# Fitting a minibinder to a Myxococcaceae sigma factor

How do you grip a surface where greasy leucines lie among charged arginines, glutamates and aspartates? Covering a leucine is usually favorable, but covering a polar group strips away water that the binder must replace with a well-placed partner.

That is the problem posed by this site on a Sigma-70 family RNA polymerase sigma factor from Myxococcaceae. Every structure and binding outcome here comes from computation rather than experiment.

Target sequence: MQPKDEDVERTEGYYHRYGEAVHRRCQRLLGDDAQAWDVTQEVFLRVHVHLKQVREATSALSWLLTVADRQCFSLLRRRRTERTCAITLRAPVDDELDTSMERFVTDADLLRHVLAHCPEDVQRIVAHRFLDELEQEQIATLLDVSRKTVQRKLQTFFETARRLLEVSPSAVSWKGPASA

Starting minibinder: MSENQELRQKLATIFDDKYPYVMNLPDPASNRLGSEMIKIFHKAVRSGSKEILEEALKRLEEIVEEALSL

Computed backbone of the complex, before any changes:
Amino acid sequence: MQPKDEDVERTEGYYHRYGEAVHRRCQRLLGDDAQAWDVTQEVFLRVHVHLKQVREATSALSWLLTVADRQCFSLLRRRRTERTCAITLRAPVDDELDTSMERFVTDADLLRHVLAHCPEDVQRIVAHRFLDELEQEQIATLLDVSRKTVQRKLQTFFETARRLLEVSPSAVSWKGPASA
Amino acid sequence: MSENQELRQKLATIFDDKYPYVMNLPDPASNRLGSEMIKIFHKAVRSGSKEILEEALKRLEEIVEEALSL
């Protein structure tokens, strides 16, 4: 029994409309064009298998980007790169963890390196926080988890980052919390 | 269909239709505007608040207008 022509054309239609957008998302996550195209192809193979789900989604593109993100995070975990020697530690900002992390995330290679050592749920939350710029409450609503869960997963990411970066010396003395 | 469901569908239609165009703009505009669209859509798509949905729709339309001007 051959598949229906309508099902084949719908998969090709989604690829024509969204293929480049999916690829650009994968490039941002992976930083590698060849791997981004590989993931993009895998996403559209999954569209073919799951046409009913894609058609019934409120946003087909959001469905595609969700699958792409998952595939990219899996790939990041597999390719774990030992690049800490090539990345200069940023000096910590006193007590303000969120401010230090904002400066940290502007280095995309460092972000990807740390993400490669994180579980998928941490990777998803971090991507929403720093690529999509959602606040913690918004991420909690989007993922249907508590705000405490989001905060705990972000803390896991920060702890992982500190562990991976503690090999480089910075200021030897710590002055303690900023007084003003 | 409820009024909020109609707004969510309108948001999804704009997002699905215009995000690919935005992502084909040259950097850095594609990254900035695309990230704004992602943030707006994800913030609003699961909201039960008409006010949040209407604000998101207005913001998406503004971003699309900016993108088309480039």

The 70-residue binder meets the target with two helices and their connecting loop. Each round makes one swap in the parent, the best design so far.

## Round 1: F41I

Q: Binder Phe41, in helix 2, rests against target Ser59. Assume F41I is introduced. Is binding predicted to drop?

A: Yes, it is predicted to drop sharply. The variant has no reliable bound pose. A branched isoleucine probably cannot fill the space that the flat ring occupies.

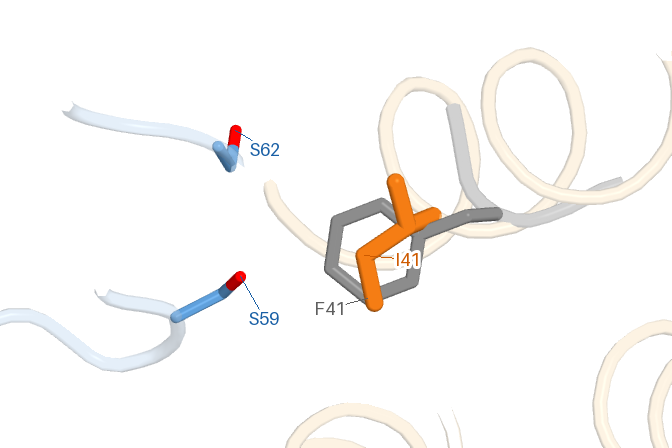
F41I beside target Ser59 and Ser62, with the old side chain gray, the new one orange and target residues blue. In every panel, a dashed line is a polar contact in that particular model; a bond that most other predictions lack is treated as absent in the text.

## Round 2: N24G

Q: Binder Asn24, in helix 1, hydrogen-bonds to target Glu20. Is N24G worth it?

A: Probably not; binding is predicted to fall. Glycine only grazes target Arg24, and binder Met23 stops packing there, although binder Asn31 gains a hydrogen bond to target Arg28. Glycine's flexibility may loosen this end of the helix.

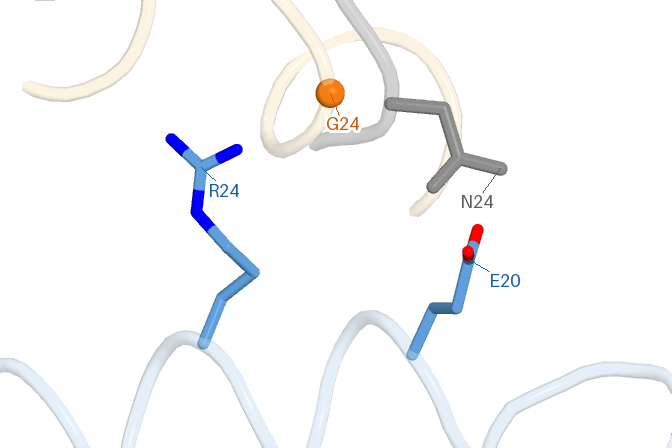
N24G with target Glu20 and Arg24.

## Round 3: V45I

Q: Binder Val45, in helix 2, has no consistent contact with the target. Does V45I cost us any binding?

A: No, a large gain is predicted, and this becomes the parent. Ile45 only brushes target Leu142. Elsewhere, binder His42 gains a hydrogen bond to target Asp132 and binder Pro20 meets target Arg17, while the binder's Asn24 and Lys39 let go of target Glu20 and Leu134, respectively. The extra carbon may improve how the helices sit, since its own slight contact hardly explains the gain.

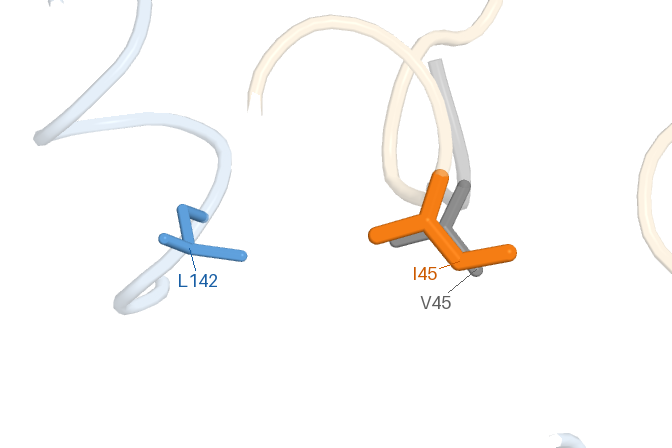
V45I next to target Leu142.

## Round 4: H42D

Q: Binder His42, in helix 2, hydrogen-bonds to target Asp132 and lies against target Leu134 and Leu142. Is binding lower or higher after H42D?

A: Much lower, by prediction. Asp42 keeps none of those contacts and just skims target Ser62. A short, negative side chain is likely a poor neighbor for an acid and two leucines.

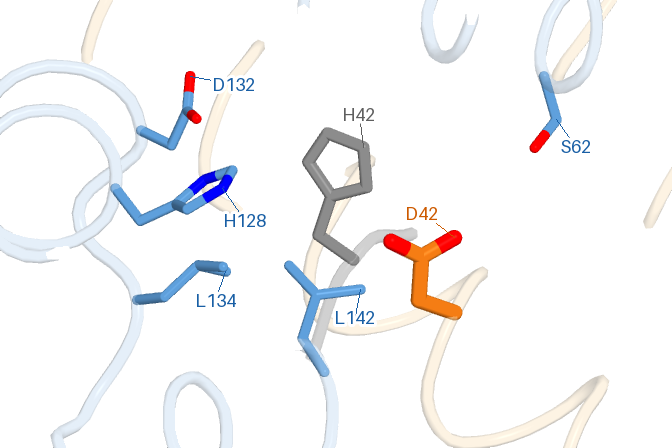
H42D among target Ser62, His128, Asp132, Leu134 and Leu142.

## Round 5: N31D

Q: Binder Asn31, in helix 2, lightly touches target Arg24. What happens to affinity with N31D?

A: Predicted affinity falls steeply. Despite the nearby arginine, Asp31 finds no lasting partner, and binder Asp16 loses its hydrogen bond to the backbone of target Leu61. These small changes leave the size of the loss unexplained.

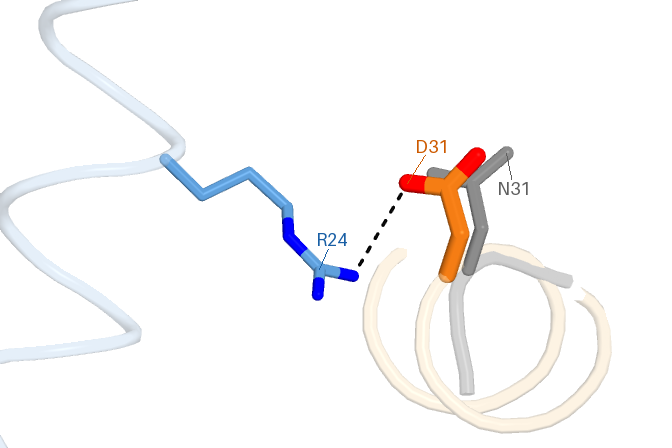
N31D near target Arg24.

## Round 6: R8S

Q: Binder Arg8, in helix 1, only just reaches target Thr58. Suppose we make R8S. Is binding predicted to drop?

A: Yes, a large drop is predicted. Serine keeps the faint contact, but target Arg17 loses both its salt bridge to binder Asp17 and its packing with binder Pro20. The effect may be indirect, as serine favors helices less than arginine does and the swap removes a positive charge.

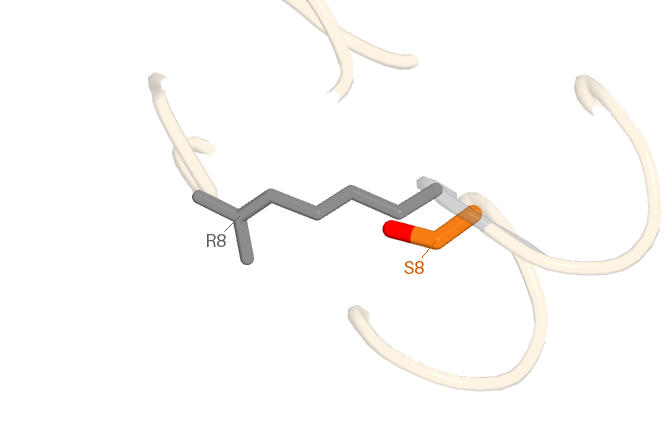
R8S, with no target residue close enough to be drawn.

## Round 7: D17P

Q: Binder Asp17, in helix 1, forms a salt bridge with target Arg17. Is D17P worth making?

A: Probably not; binding is predicted to fall a long way. No convincing complex emerges. Proline removes the charge and lacks the backbone NH used in helical hydrogen bonds, so it may also distort the neighboring contacts.

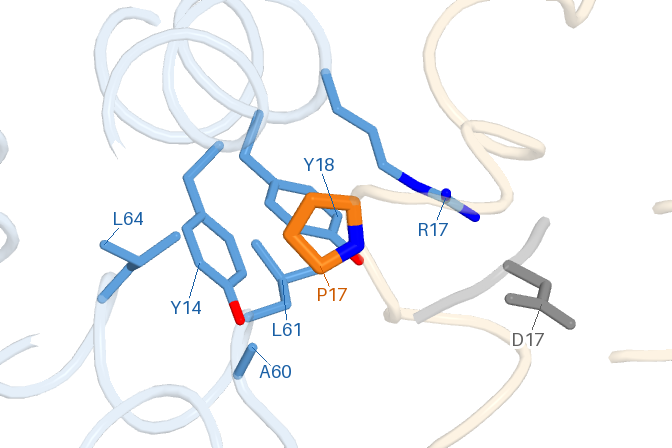
D17P laid onto the parent's pose, with target Tyr14, Arg17, Tyr18, Ala60, Leu61 and Leu64.

## Round 8: R46T

Q: Binder Arg46, in helix 2, lies against target Leu142 and hydrogen-bonds to its backbone. Does R46T cost us anything?

A: Yes, a great deal of predicted binding is lost. The binder's placement becomes uncertain. Threonine is probably too short to reach that backbone, and its branching is less suited to a helix.

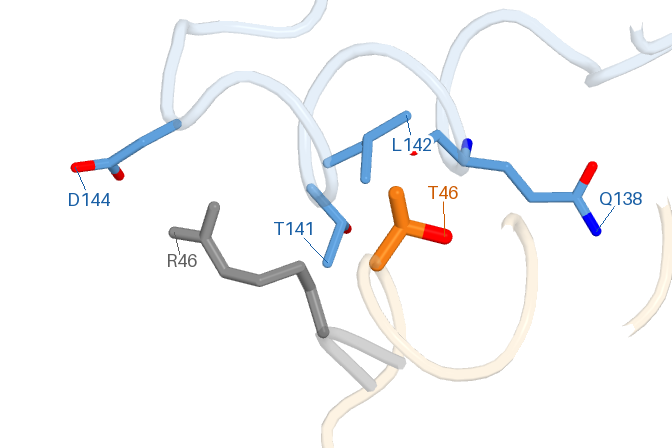
R46T laid onto the parent's pose, near target Gln138, Thr141, Leu142 and Asp144.

## Round 9: R46S

Q: The parent still has Arg46 holding target Leu142. Is binding lower or higher after R46S?

A: It is predicted to be far lower. Ser46 scarcely reaches target Thr141 and Leu142, the binder shifts, and its Asp17 loses the salt bridge to target Arg17. Serine is unbranched, so lost reach is the likelier problem shared with threonine.

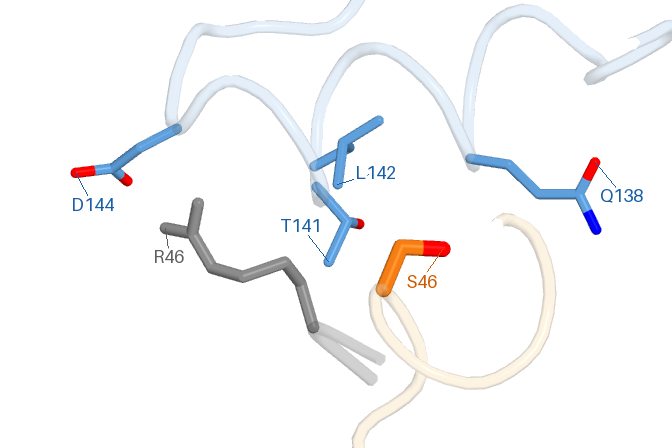
R46S with target Gln138, Thr141, Leu142 and Asp144.

## Round 10: K39N

Q: Binder Lys39, in helix 2, leans on target Glu133 and forms a salt bridge with it. What happens to affinity with K39N?

A: Computed affinity falls. Asn39 instead contacts target Leu134 and Gln138, hydrogen-bonding to the latter, while helix 1 loses contacts with target Arg17. This small polar side chain may bury too little surface to repay those losses.

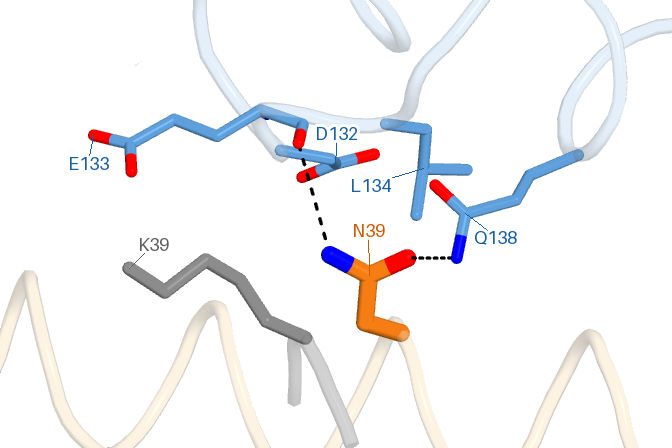
K39N beside target Asp132, Glu133, Leu134 and Gln138.

## Round 11: D16Q

Q: Binder Asp16, in helix 1, hydrogen-bonds to target Ser59 and the backbone of target Ala60 and Leu61, while its own backbone bonds to target Tyr18. Assume D16Q is introduced. Is binding predicted to drop?

A: Yes, the predicted drop is severe. No dependable pose remains. Aspartate appears to cap the start of a target helix, where exposed NH groups welcome a negative charge. Glutamine, longer and neutral, probably fits that role poorly.

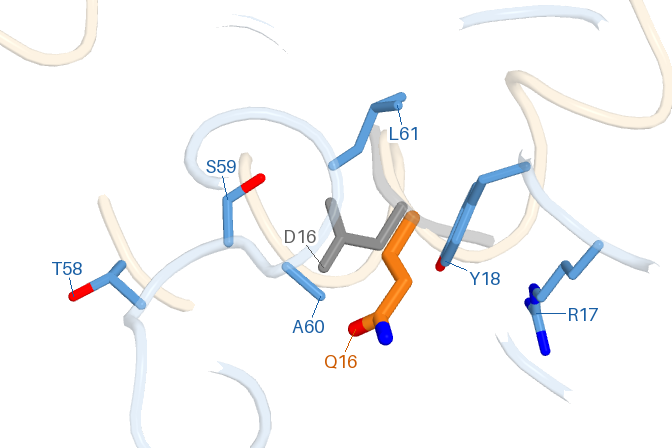
D16Q laid onto the parent's pose, with target Arg17, Tyr18 and Thr58 through Leu61.

## Round 12: K43R

Q: Binder Lys43, in helix 2, sits against target Gln138. How about K43R: worth it?

A: Not for binding; essentially no change is expected, so the parent keeps lysine. Arginine retains the packing and adds a hydrogen bond to target Gln138. That bond may simply replace one with water.

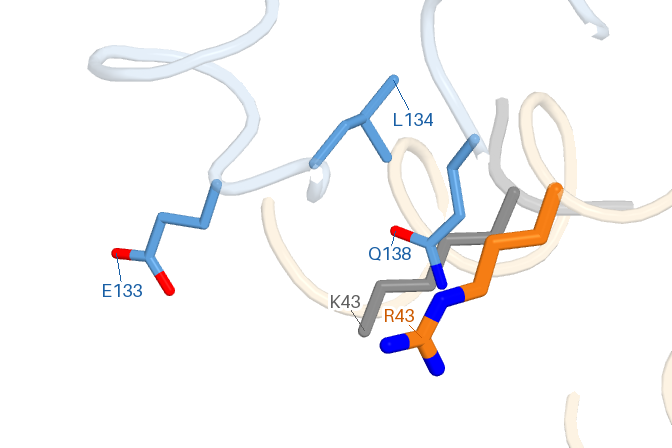
K43R near target Glu133, Leu134 and Gln138.

## Round 13: Y19I

Q: Binder Tyr19, in helix 1, covers target Ala21 and Leu61. Does Y19I cost us binding?

A: Yes, the modelled loss is large. Ile19 makes no stable contact, the binder moves, and its Arg46 loses the bond to the backbone of target Leu142. Being hydrophobic seems insufficient here without the ring's reach and shape.

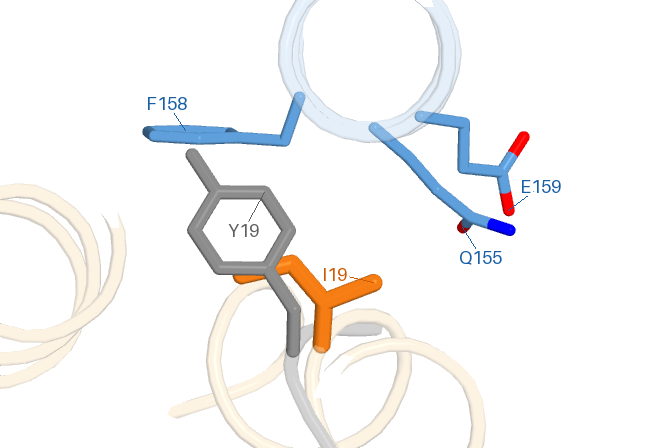
Y19I with the parent laid onto the new pose, showing target Gln155, Phe158 and Glu159.

## Round 14: H42I

Q: Binder His42 touches target Asp132, Leu134 and Leu142. Is binding lower or higher after H42I?

A: Far lower, the prediction says. The variant cannot be placed with confidence. Isoleucine could suit the leucines, but its side chain cannot hydrogen-bond. Together with H42D, this suggests that the spot favors histidine's combination of a flat ring and polar nitrogens.

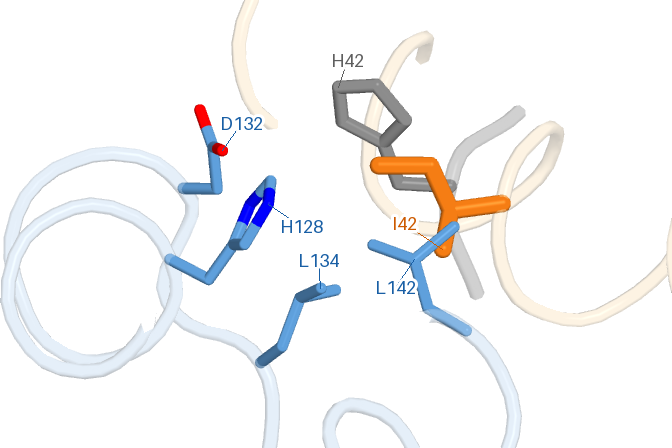
H42I among target His128, Asp132, Leu134 and Leu142.

## Round 15: A12S

Q: Binder Ala12, in helix 1, nestles against target Thr58 and Ser59. What happens to affinity with A12S?

A: Predicted affinity falls sharply. There is no trustworthy pose to inspect. The added hydroxyl may crowd a tight spot, or be buried without a partner.

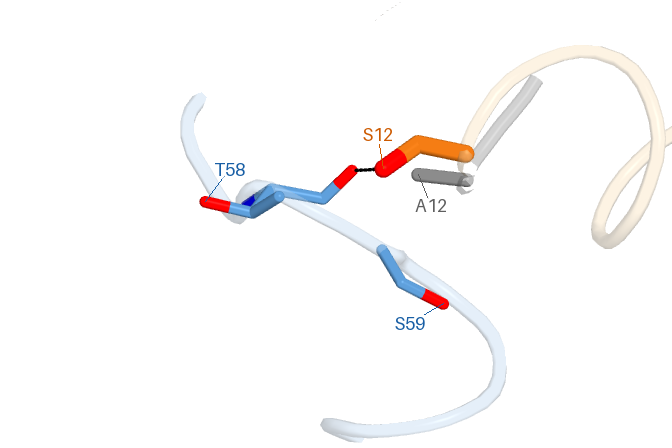
A12S beside target Thr58 and Ser59.

## Round 16: S30W

Q: Binder Ser30, early in helix 2, hydrogen-bonds to target Arg24. Suppose we make S30W. Is binding predicted to drop?

A: Yes, it is predicted to drop. Tryptophan packs against target Arg24, but the hydrogen bond is gone. Aromatic rings often pair well with arginine, yet here the small hydroxyl seems the better fit.

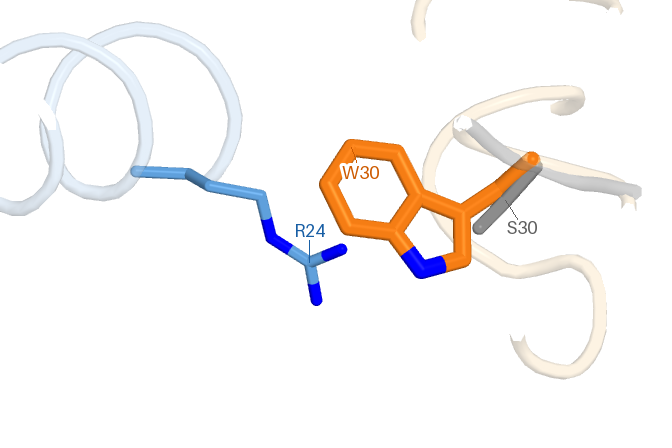
S30W and target Arg24, with the parent laid onto the new pose.

## Round 17: R46E

Q: Binder Arg46 donates a hydrogen bond to the backbone of target Leu142 and packs against that residue. Is R46E worth a try?

A: Probably not; weaker binding is predicted. Glu46 only brushes target Thr141 and Leu142 and cannot donate that bond, though binder Asn24 regains its bond to target Glu20. The penalty is milder than with serine or threonine, hinting that length matters as well as hydrogen bonding.

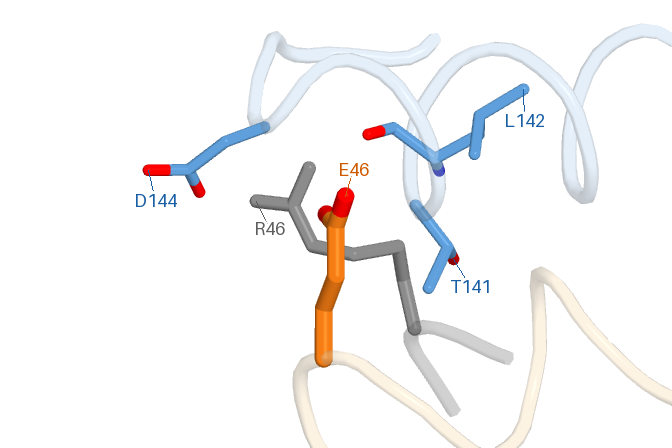
R46E with target Thr141, Leu142 and Asp144.

## Round 18: K39Y

Q: Binder Lys39 still has its salt bridge with target Glu133. Does K39Y cost us anything?

A: No, binding is predicted to improve, and the swap is kept. Tyr39 gives up the salt bridge and settles against target Gln138 and Thr141, while binder Phe15 gains packing with target Ser62 and Leu65. Asparagine gave up the same bridge, so the ring's broader surface plausibly makes the difference.

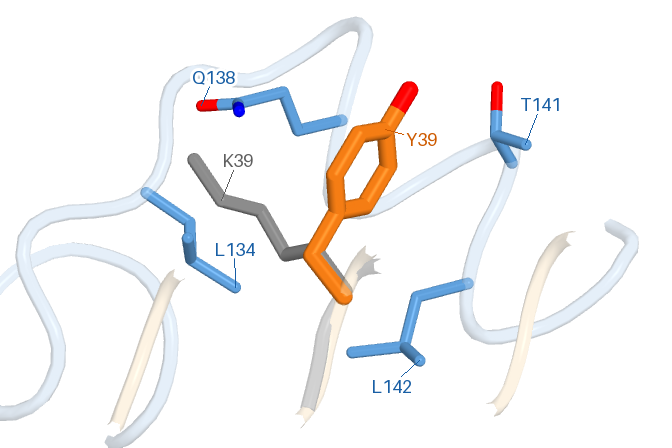
K39Y with the parent laid onto the new pose, showing target Leu134, Gln138, Thr141 and Leu142.

## What this target wants

The best design carries V45I+K39Y. It has a confidently modelled interface and is predicted to bind far better than the start.

Final sequence: MSENQELRQKLATIFDDKYPYVMNLPDPASNRLGSEMIYIFHKAIRSGSKEILEEALKRLEEIVEEALSL

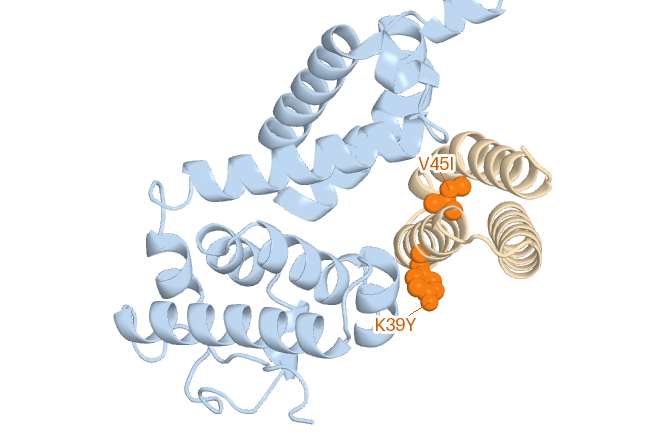
The final complex, with the target pale blue, the binder pale orange and the V45I and K39Y side chains as orange spheres.

On binder helix 1, the predictions favor a tiny Ala12 against target Thr58 and Ser59, a short acidic Asp16 bonding to target Ser59 and the Ala60 backbone, and an aromatic Tyr19 over target Leu61 and Leu65.

On binder helix 2, they favor a small polar Ser30 facing target Arg24, rings at Tyr39, Phe41 and His42, and a long hydrogen-bond donor at Arg46 reaching the backbone of target Thr141 and Leu142. Isoleucine is preferred to valine at binder position 45. Partners can change as the fit adjusts: in the final model, binder Ile45 meets target Thr58, and binder His42 bonds to target Ser62.

The predictions argue against trading interface rings for isoleucine, shortening Arg46, or putting proline at position 17 or glycine at position 24. They also favor keeping binder Arg8 and Asn31, where even a faint contact in the parent does not make a swap safe.